The target was a bacterial protein containing the cytochrome oxidase subunit II copper A binding domain.

Target sequence: MSKDPNATLKQEDTKVVRTGNKVEIWMTVIRSHFYPEQVKVKKGDHVIWHLTSLERARDATHGFALSGYNINLSIEPGKTETIEFDATQAGTYTYFCTEFCSALHLEMLGYFLVEP

Starting minibinder: QPFLSPDSLAWLYAQIRLLRRAINRSGLSRDEIDALKRSLRRTERRLNRYRNANAPEGGITIAEMEAVRRMLLRVARAYERAERRLAQ

Predicted structure:
Amino acid sequence: MSKDPNATLKQEDTKVVRTGNKVEIWMTVIRSHFYPEQVKVKKGDHVIWHLTSLERARDATHGFALSGYNINLSIEPGKTETIEFDATQAGTYTYFCTEFCSALHLEMLGYFLVEP
Amino acid sequence: QPFLSPDSLAWLYAQIRLLRRAINRSGLSRDEIDALKRSLRRTERRLNRYRNANAPEGGITIAEMEAVRRMLLRVARAYERAERRLAQ
């Protein structure tokens, strides 16, 4: 996997950082992977989620959807998209790629856990 | 075990439908298509079995989701290998 020079985040720099009730997530996106693959927060947390595509090919747009929070967006190669929301509903949710792709599409999935 | 939100099930069924469509429209031999479709039917039956066992909610856990996704990946990879052989 090449490191896109326009990306603001490398895969080894992914992290989840809590400050009080604010949870900031730096996530990388490639054809085969969302990393990290699991994120845990508490009900009521304010979530800031940065999604950086490590793709270099201009036709390698990826989708990101988070079930239950009405989030759906596209991430262009080398770009970072940022979403911000309150985790008001406890539960176990899946985030996944919404774009058509190869079998690697089936590997683009993770879990968002909101503790009561 | 808590159940995943309903969108997770919808996603799995959508992946099964998409893969079935791709296999049906492929230039693979009838035997290859039939074998892949048998594997895909087994995958769908497993998903249905989890849902039925988890009635009346009909959801699935993370562990069950991962089990079905792994089965789906095996079918998708087999399909792609067959397609690569055809393209040679």
């Amino acid at each position: 996997m090449s490191k896109d020079p326009n990306a603001t985040l490398k895969q080894e720099d992914t992290k989840v950082v809590r400050t009080g009730n604010k949870v900031e997530i730096w996530m990388t996106v490639i054809r085969s992977h969302f990393y990290p693959e699991q994120v845990k927060v508490k009900k009521g947390d304010h979530v800031i989620w940065h999604l950086t595509s490590l793709e270099r090919a201009r036709d390698a747009t990826h989708g990101f959807a988070l079930s239950g929070y009405n989030i759906n967006l596209s991430i262009e190669p080398g770009k970072t998209e940022t979403i911000e929301f309150d985790a008001t509903q406890a539960g176990t949710y899946t985030y996944f790629c919404t774009e058509f792709c190869s079998a690697l599409h089936l590997e683009m999935l993770g879990y968002f856990l909101v503790e009561p | 075990q808590p159940f995943l939100s309903p969108d997770s099930l919808a996603w799995l069924y959508a992946q099964i439908r998409l893969l079935r469509r791709a296999i049906n429209r492929s230039g693979l031999s009838r035997d290859e298509i039939d074998a892949l479709k048998r594997s895909l039917r087994r995958t769908e039956r497993r998903l249905n079995r989890y849902r039925n066992a988890n009635a009346p909610e009909g959801g699935i856990t993370i562990a069950e989701m991962e089990a079905v996704r792994r089965m789906l990946l095996r079918v998708a990879r087999a399909y792609e290998r067959a397609e690569r052989r055809l393209a040679q």

All structures and binding effects were computed rather than measured.

Step 1 changed binder leucine 18 to histidine in helix 1 and methionine 65 to leucine in helix 3. The old residues lay against target Phe100 and Tyr111, respectively. The likely effect was weaker predicted binding, so the starting design remained the baseline. His18 still met Phe100, but Leu65 shifted to target Leu109, and binder Gln15 lost its hydrogen bond to target His105. Either mutation could have been responsible.

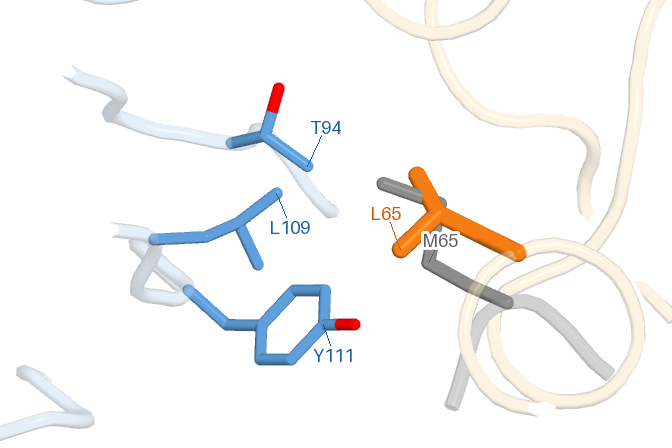
Methionine 65 to leucine, with the old side chain gray, the new one orange, and target Thr94, Leu109 and Tyr111 blue. Here and below, any dashes link polar atoms that lie close in one sampled model; the discussion ignores those that don't recur across predictions.

Step 2 changed glutamate 66 to histidine and arginine 69 to tyrosine in binder helix 3. Glu66 had packed against and hydrogen-bonded to target Tyr111, while Arg69 had bonded to the target's Leu106 backbone and touched Leu109. These mutations within the binding region were predicted to strongly disfavor binding and were dropped. The binder could not be placed reliably, leaving the cause unclear.

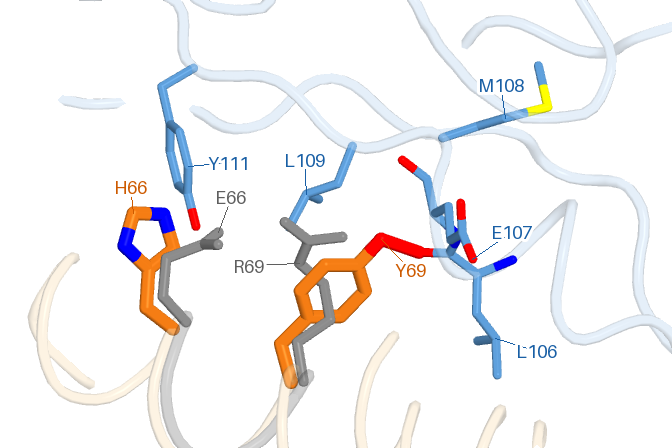
Glutamate 66 to histidine and arginine 69 to tyrosine, near target Leu106, Leu109 and Tyr111.

Step 3 combined binder methionine 65 to leucine with glutamate 80 to aspartate. Met65 had touched target Tyr111; Glu80, further along helix 3, had touched target Ser102 and Ala103 and hydrogen-bonded to the latter's backbone. The pair made modelled binding weaker and was discarded. Leu65 again moved to target Leu109, and Asp80, perhaps too short, held no lasting contact. Binder Ser5 also lost its backbone hydrogen bond with target Thr92.

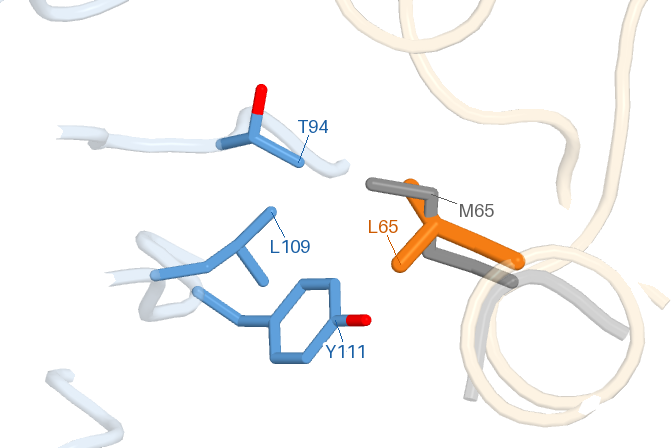
Methionine 65 to leucine, beside target Thr94, Leu109 and Tyr111.

Step 4 changed binder leucine 73 to histidine and glutamate 80 to asparagine. Leu73, in helix 3, had rested on target Ala103, Leu106 and Glu107, and Glu80 on Ser102 and Ala103. With this variant, binding was expected to decrease relative to the baseline, which was retained. His73 hydrogen-bonded to target Glu107, possibly displacing binder Arg77, whose salt bridge to it disappeared. Asn80 only grazed target Ala103.

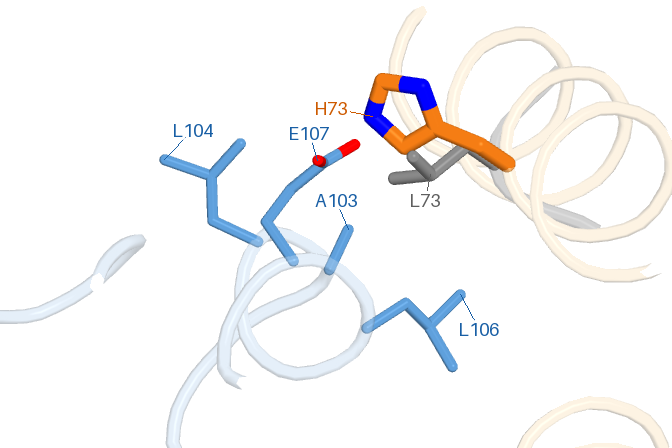
Leucine 73 to histidine, near target Ala103, Leu106 and Glu107.

Step 5 changed aspartate 7 to glutamate and leucine 18 to glutamine in binder helix 1, where they had touched target Ser67 and Phe100, respectively. Note: the pair was expected to strengthen the complex, and it became the baseline. Both new residues kept the same partners, so the contacts did not explain the gain.

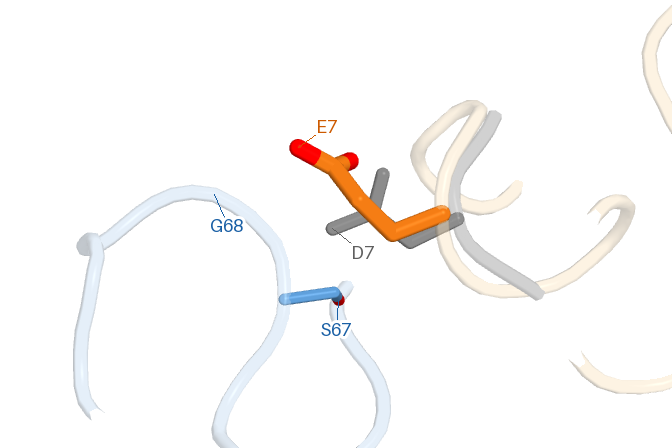
Aspartate 7 to glutamate, beside target Ser67 and Gly68.

Step 6 changed leucine 4 to histidine in the binder's opening loop and alanine 76 to methionine in helix 3. Leu4 had contacted target Thr92, Thr94 and Tyr111, and Ala76 target Ala103. Where these mutations were made, predicted affinity fell sharply, and neither was kept. Met76 additionally reached target Phe100, Ser102 and Leu106, but His4 disengaged and nearby binder Ser5 and Ser8 lost contacts. Polar histidine may have loosened the loop from the target's strands.

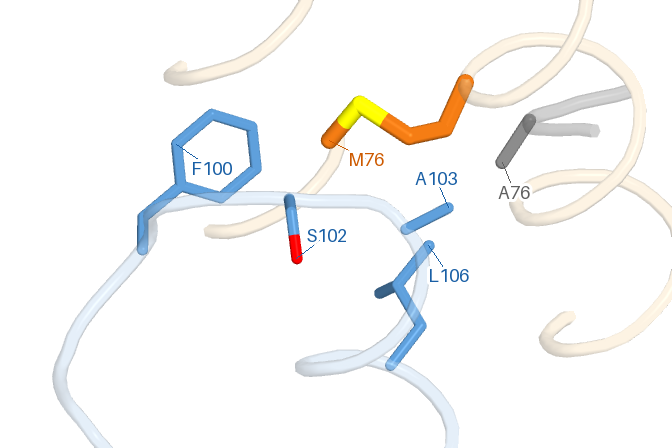
Alanine 76 to methionine, among target Phe100, Ser102, Ala103 and Leu106.

Step 7 changed binder proline 2 to tryptophan, at a loop position that only brushed target Thr92. The likely effect was a drop in computed binding, and the baseline stood. Trp2 found no stable partner, and binder Ser8 stopped packing against target Thr94. Proline's rigidity may have helped shape the loop.

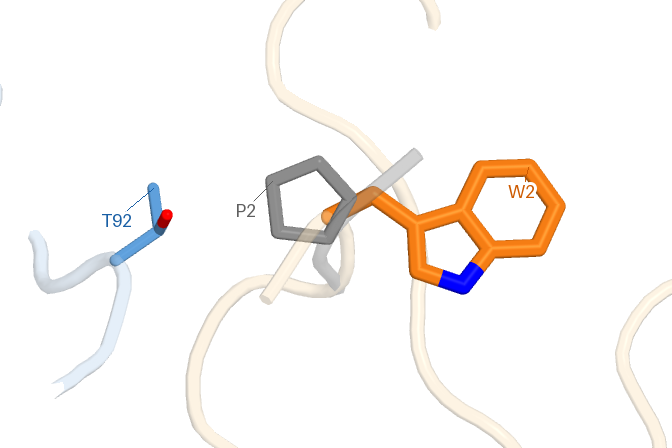
Proline 2 to tryptophan, near target Thr92.

Step 8 changed binder methionine 65, which leaned on target Tyr111, to tryptophan. This mutation within the binding region strongly disfavored binding in the prediction and was rejected. No dependable bound arrangement emerged; the rigid indole may have been too bulky for a space suited to flexible methionine.

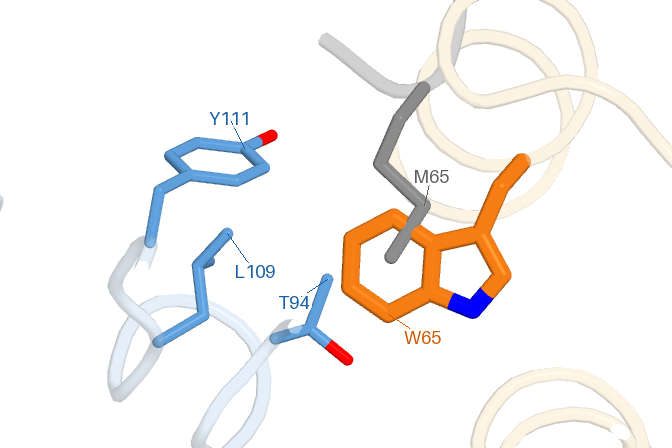
Methionine 65 to tryptophan, with target Thr94, Leu109 and Tyr111.

Step 9 changed binder glutamate 66, a hydrogen-bond and packing partner of target Tyr111, to isoleucine. This made predicted binding far weaker, so glutamate stayed. The binder's placement was again uncertain. An isoleucine side chain cannot accept a hydrogen bond from a tyrosine hydroxyl, which plausibly contributed.

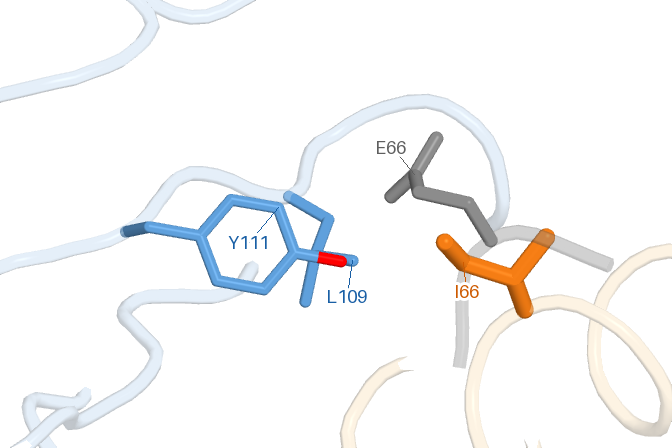
Glutamate 66 to isoleucine, beside target Leu109 and Tyr111.

Step 10 changed glutamate 7 to phenylalanine and glutamine 15 to leucine in binder helix 1. Glu7 had touched target Ser67, and Gln15 target Cys101 and Leu106. For this variant, binding was expected to fall far below the baseline, and it was set aside. Phe7 met target Ser67 and Gly68, and Leu15 target Phe100 and Leu106. These contacts offered no clear explanation, although an aromatic ring may have suited the polar loop around Ser67 poorly.

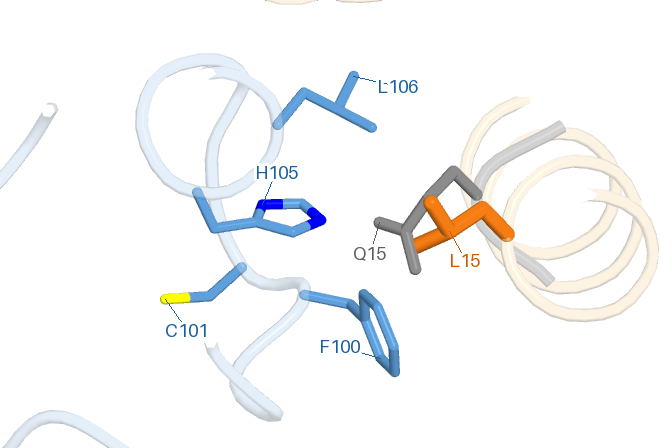
Glutamine 15 to leucine, among target Phe100, Cys101, His105 and Leu106.

Step 11 changed binder glutamine 1 to glutamate and leucine 73 to isoleucine. Gln1 had no regular partner, while Leu73 touched target Ala103, Leu106 and Glu107. Note: these mutations were expected to strengthen the complex, and both joined the baseline. Glu1 remained free, and Ile73 kept Leu106 and Glu107. Binder Ser8 gained a hydrogen bond to the target's Thr94 backbone, and binder Glu80 shifted its packing from target Ala103 to Ser102. A subtle reseating may have helped, but neither mutation could be credited alone.

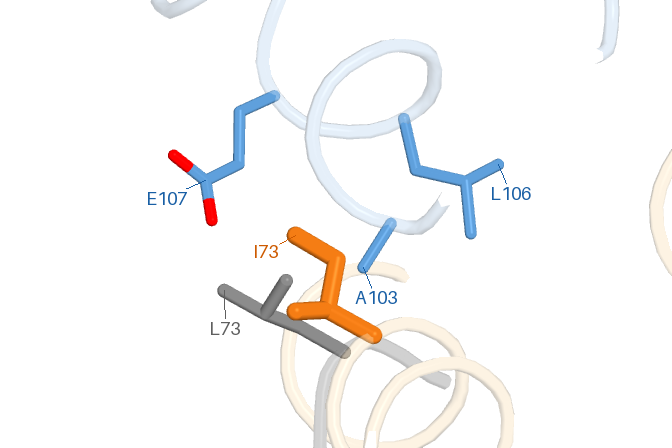
Leucine 73 to isoleucine, near target Ala103, Leu106 and Glu107.

Step 12 changed binder leucine 4 to methionine and isoleucine 73 to valine. Leu4 had lain against target Thr92 and Tyr111, and Ile73 against target Leu106 and Glu107. Where both were replaced, modelled affinity dropped steeply, and the baseline held. Those partners all remained, and Met4 added target Thr94, so the contacts left the loss unexplained.

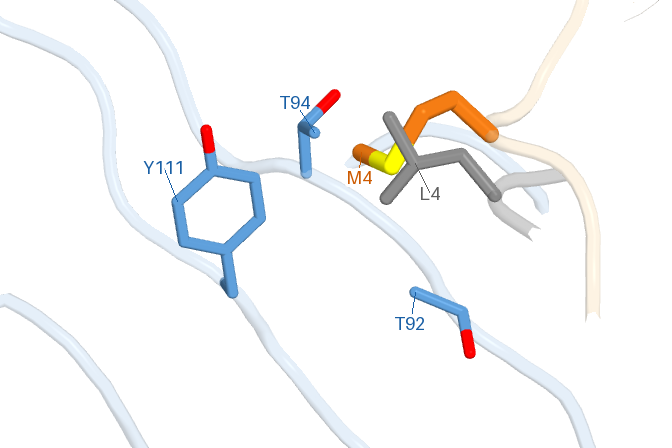
Leucine 4 to methionine, with target Thr92, Thr94 and Tyr111.

Step 13 changed binder arginine 69 to tyrosine alone. Arg69 had hydrogen-bonded to the target's Leu106 backbone and touched Leu109. The likely effect was much weaker predicted binding, so arginine was retained. Tyr69 preserved both interactions and also packed against Leu106, while binder Leu72 lost its contact there. The ring may have crowded out Leu72, or the positive charge may have mattered.

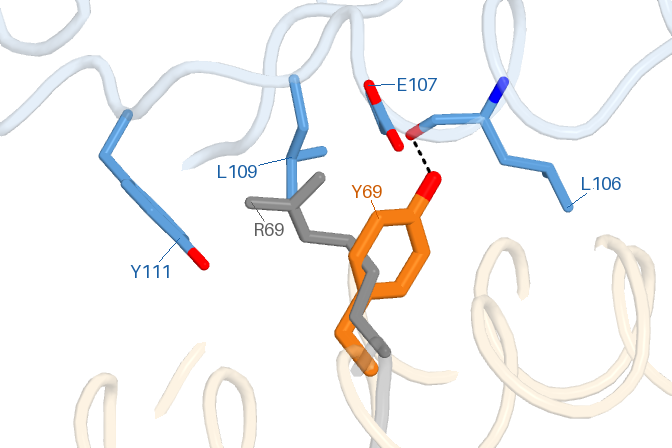
Arginine 69 to tyrosine, among target Leu106, Glu107, Leu109 and Tyr111.

Step 14 changed binder methionine 65, still resting on target Tyr111, to alanine. This mutation in the binding region was computed to disfavor binding heavily and was not kept. Ala65 scarcely reached Tyr111; binder Ile62 picked up target Leu113, and binder Glu7 left target Ser67. Alanine probably left a gap. Together with tryptophan and, less directly, leucine, this suggested a need for methionine's length and slender shape.

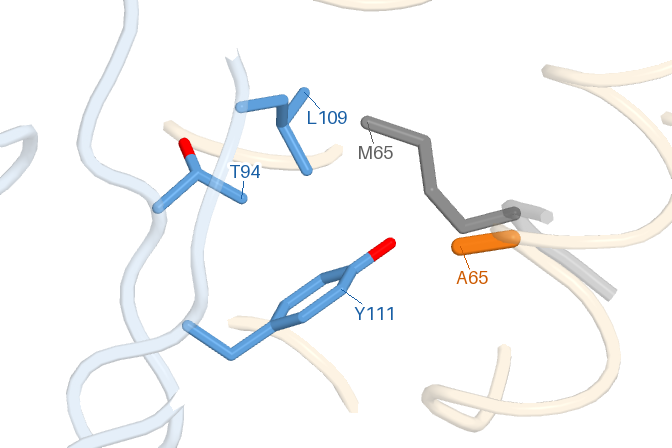
Methionine 65 to alanine, near target Thr94, Leu109 and Tyr111.

Step 15 changed serine 5 to aspartate in the binder's opening loop. Ser5 had shared a backbone hydrogen bond with target Thr92 and touched Tyr93. The mutation made predicted binding stronger and entered the baseline. Asp5 kept both interactions and hydrogen-bonded to target Ser67, as Ser5 had in the starting design, while binder Glu7 gained a bond to the target's Gly68 backbone. The carboxylates probably anchored this target loop more firmly.

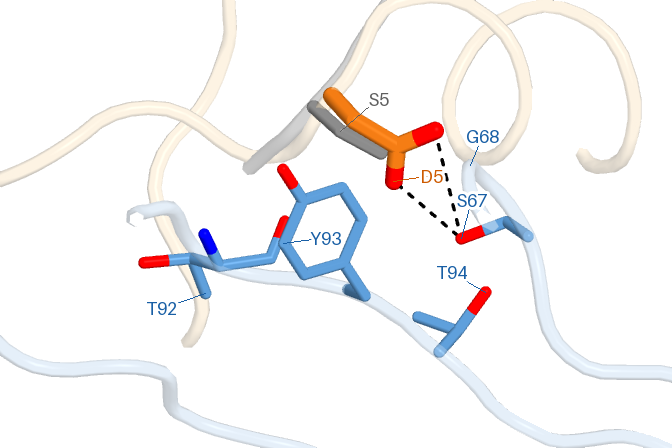
Serine 5 to aspartate, with target Ser67, Gly68, Thr92 and Tyr93.

Step 16 changed binder phenylalanine 3 to proline and glutamine 15 to glutamate. Phe3, in the loop, had skimmed target Thr92, and Gln15 had touched target Leu106. Once both were introduced, binding was expected to decrease relative to the baseline, and they were dropped. Pro3 still skimmed Thr92, and Glu15 kept Leu106 and added a hydrogen bond to target His105. However, binder Ser8 lost its bond to the target's Thr94 backbone, which may have outweighed this and the packing gained elsewhere.

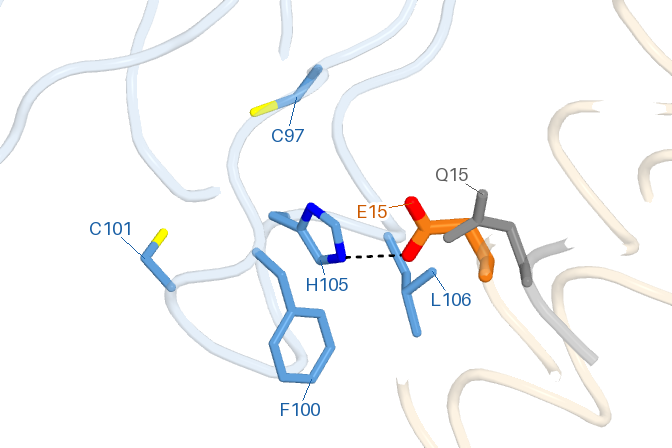
Glutamine 15 to glutamate, near target Phe100, His105 and Leu106.

The best design came from step 15 and was predicted to bind far better than the start. It carried glutamine 1 to glutamate, serine 5 to aspartate, aspartate 7 to glutamate, leucine 18 to glutamine and leucine 73 to isoleucine.

Final sequence: EPFLDPESLAWLYAQIRQLRRAINRSGLSRDEIDALKRSLRRTERRLNRYRNANAPEGGITIAEMEAVRRMLIRVARAYERAERRLAQ

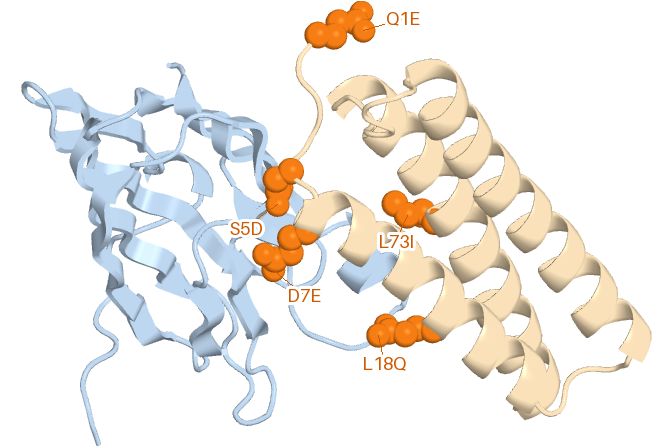
The final complex, with the target pale blue, the binder pale orange and the side chains that differ from the start as orange spheres.

Overall, the predictions favored closely fitted hydrophobic side chains supported by specific polar bonds. Binder Leu4, Ile62 and Met65 covered target Tyr111, while binder Trp11, Leu72 and Ile73 gathered around target Leu106. The preferred polar residues on the binder were Glu66, bonding to target Tyr111; Arg69, reaching the Leu106 backbone; Arg77, pairing with Glu107; and Glu80, long enough to reach the Ala103 backbone. Acidic residues at binder positions 5 and 7 suited the target's Ser67 and Gly68 loop, with binder Ser8 bonding to target Thr94.

Single mutations argued against a much larger or smaller residue at binder position 65, isoleucine at 66, tyrosine at 69 and tryptophan at 2. Paired mutations argued more tentatively against replacing binder Leu4 or Gln15, shortening Glu80, or placing histidine or valine at 73. Extra contacts alone did not ensure better predicted binding: the favored mutations changed size only modestly and left the residues around target Tyr111 in place.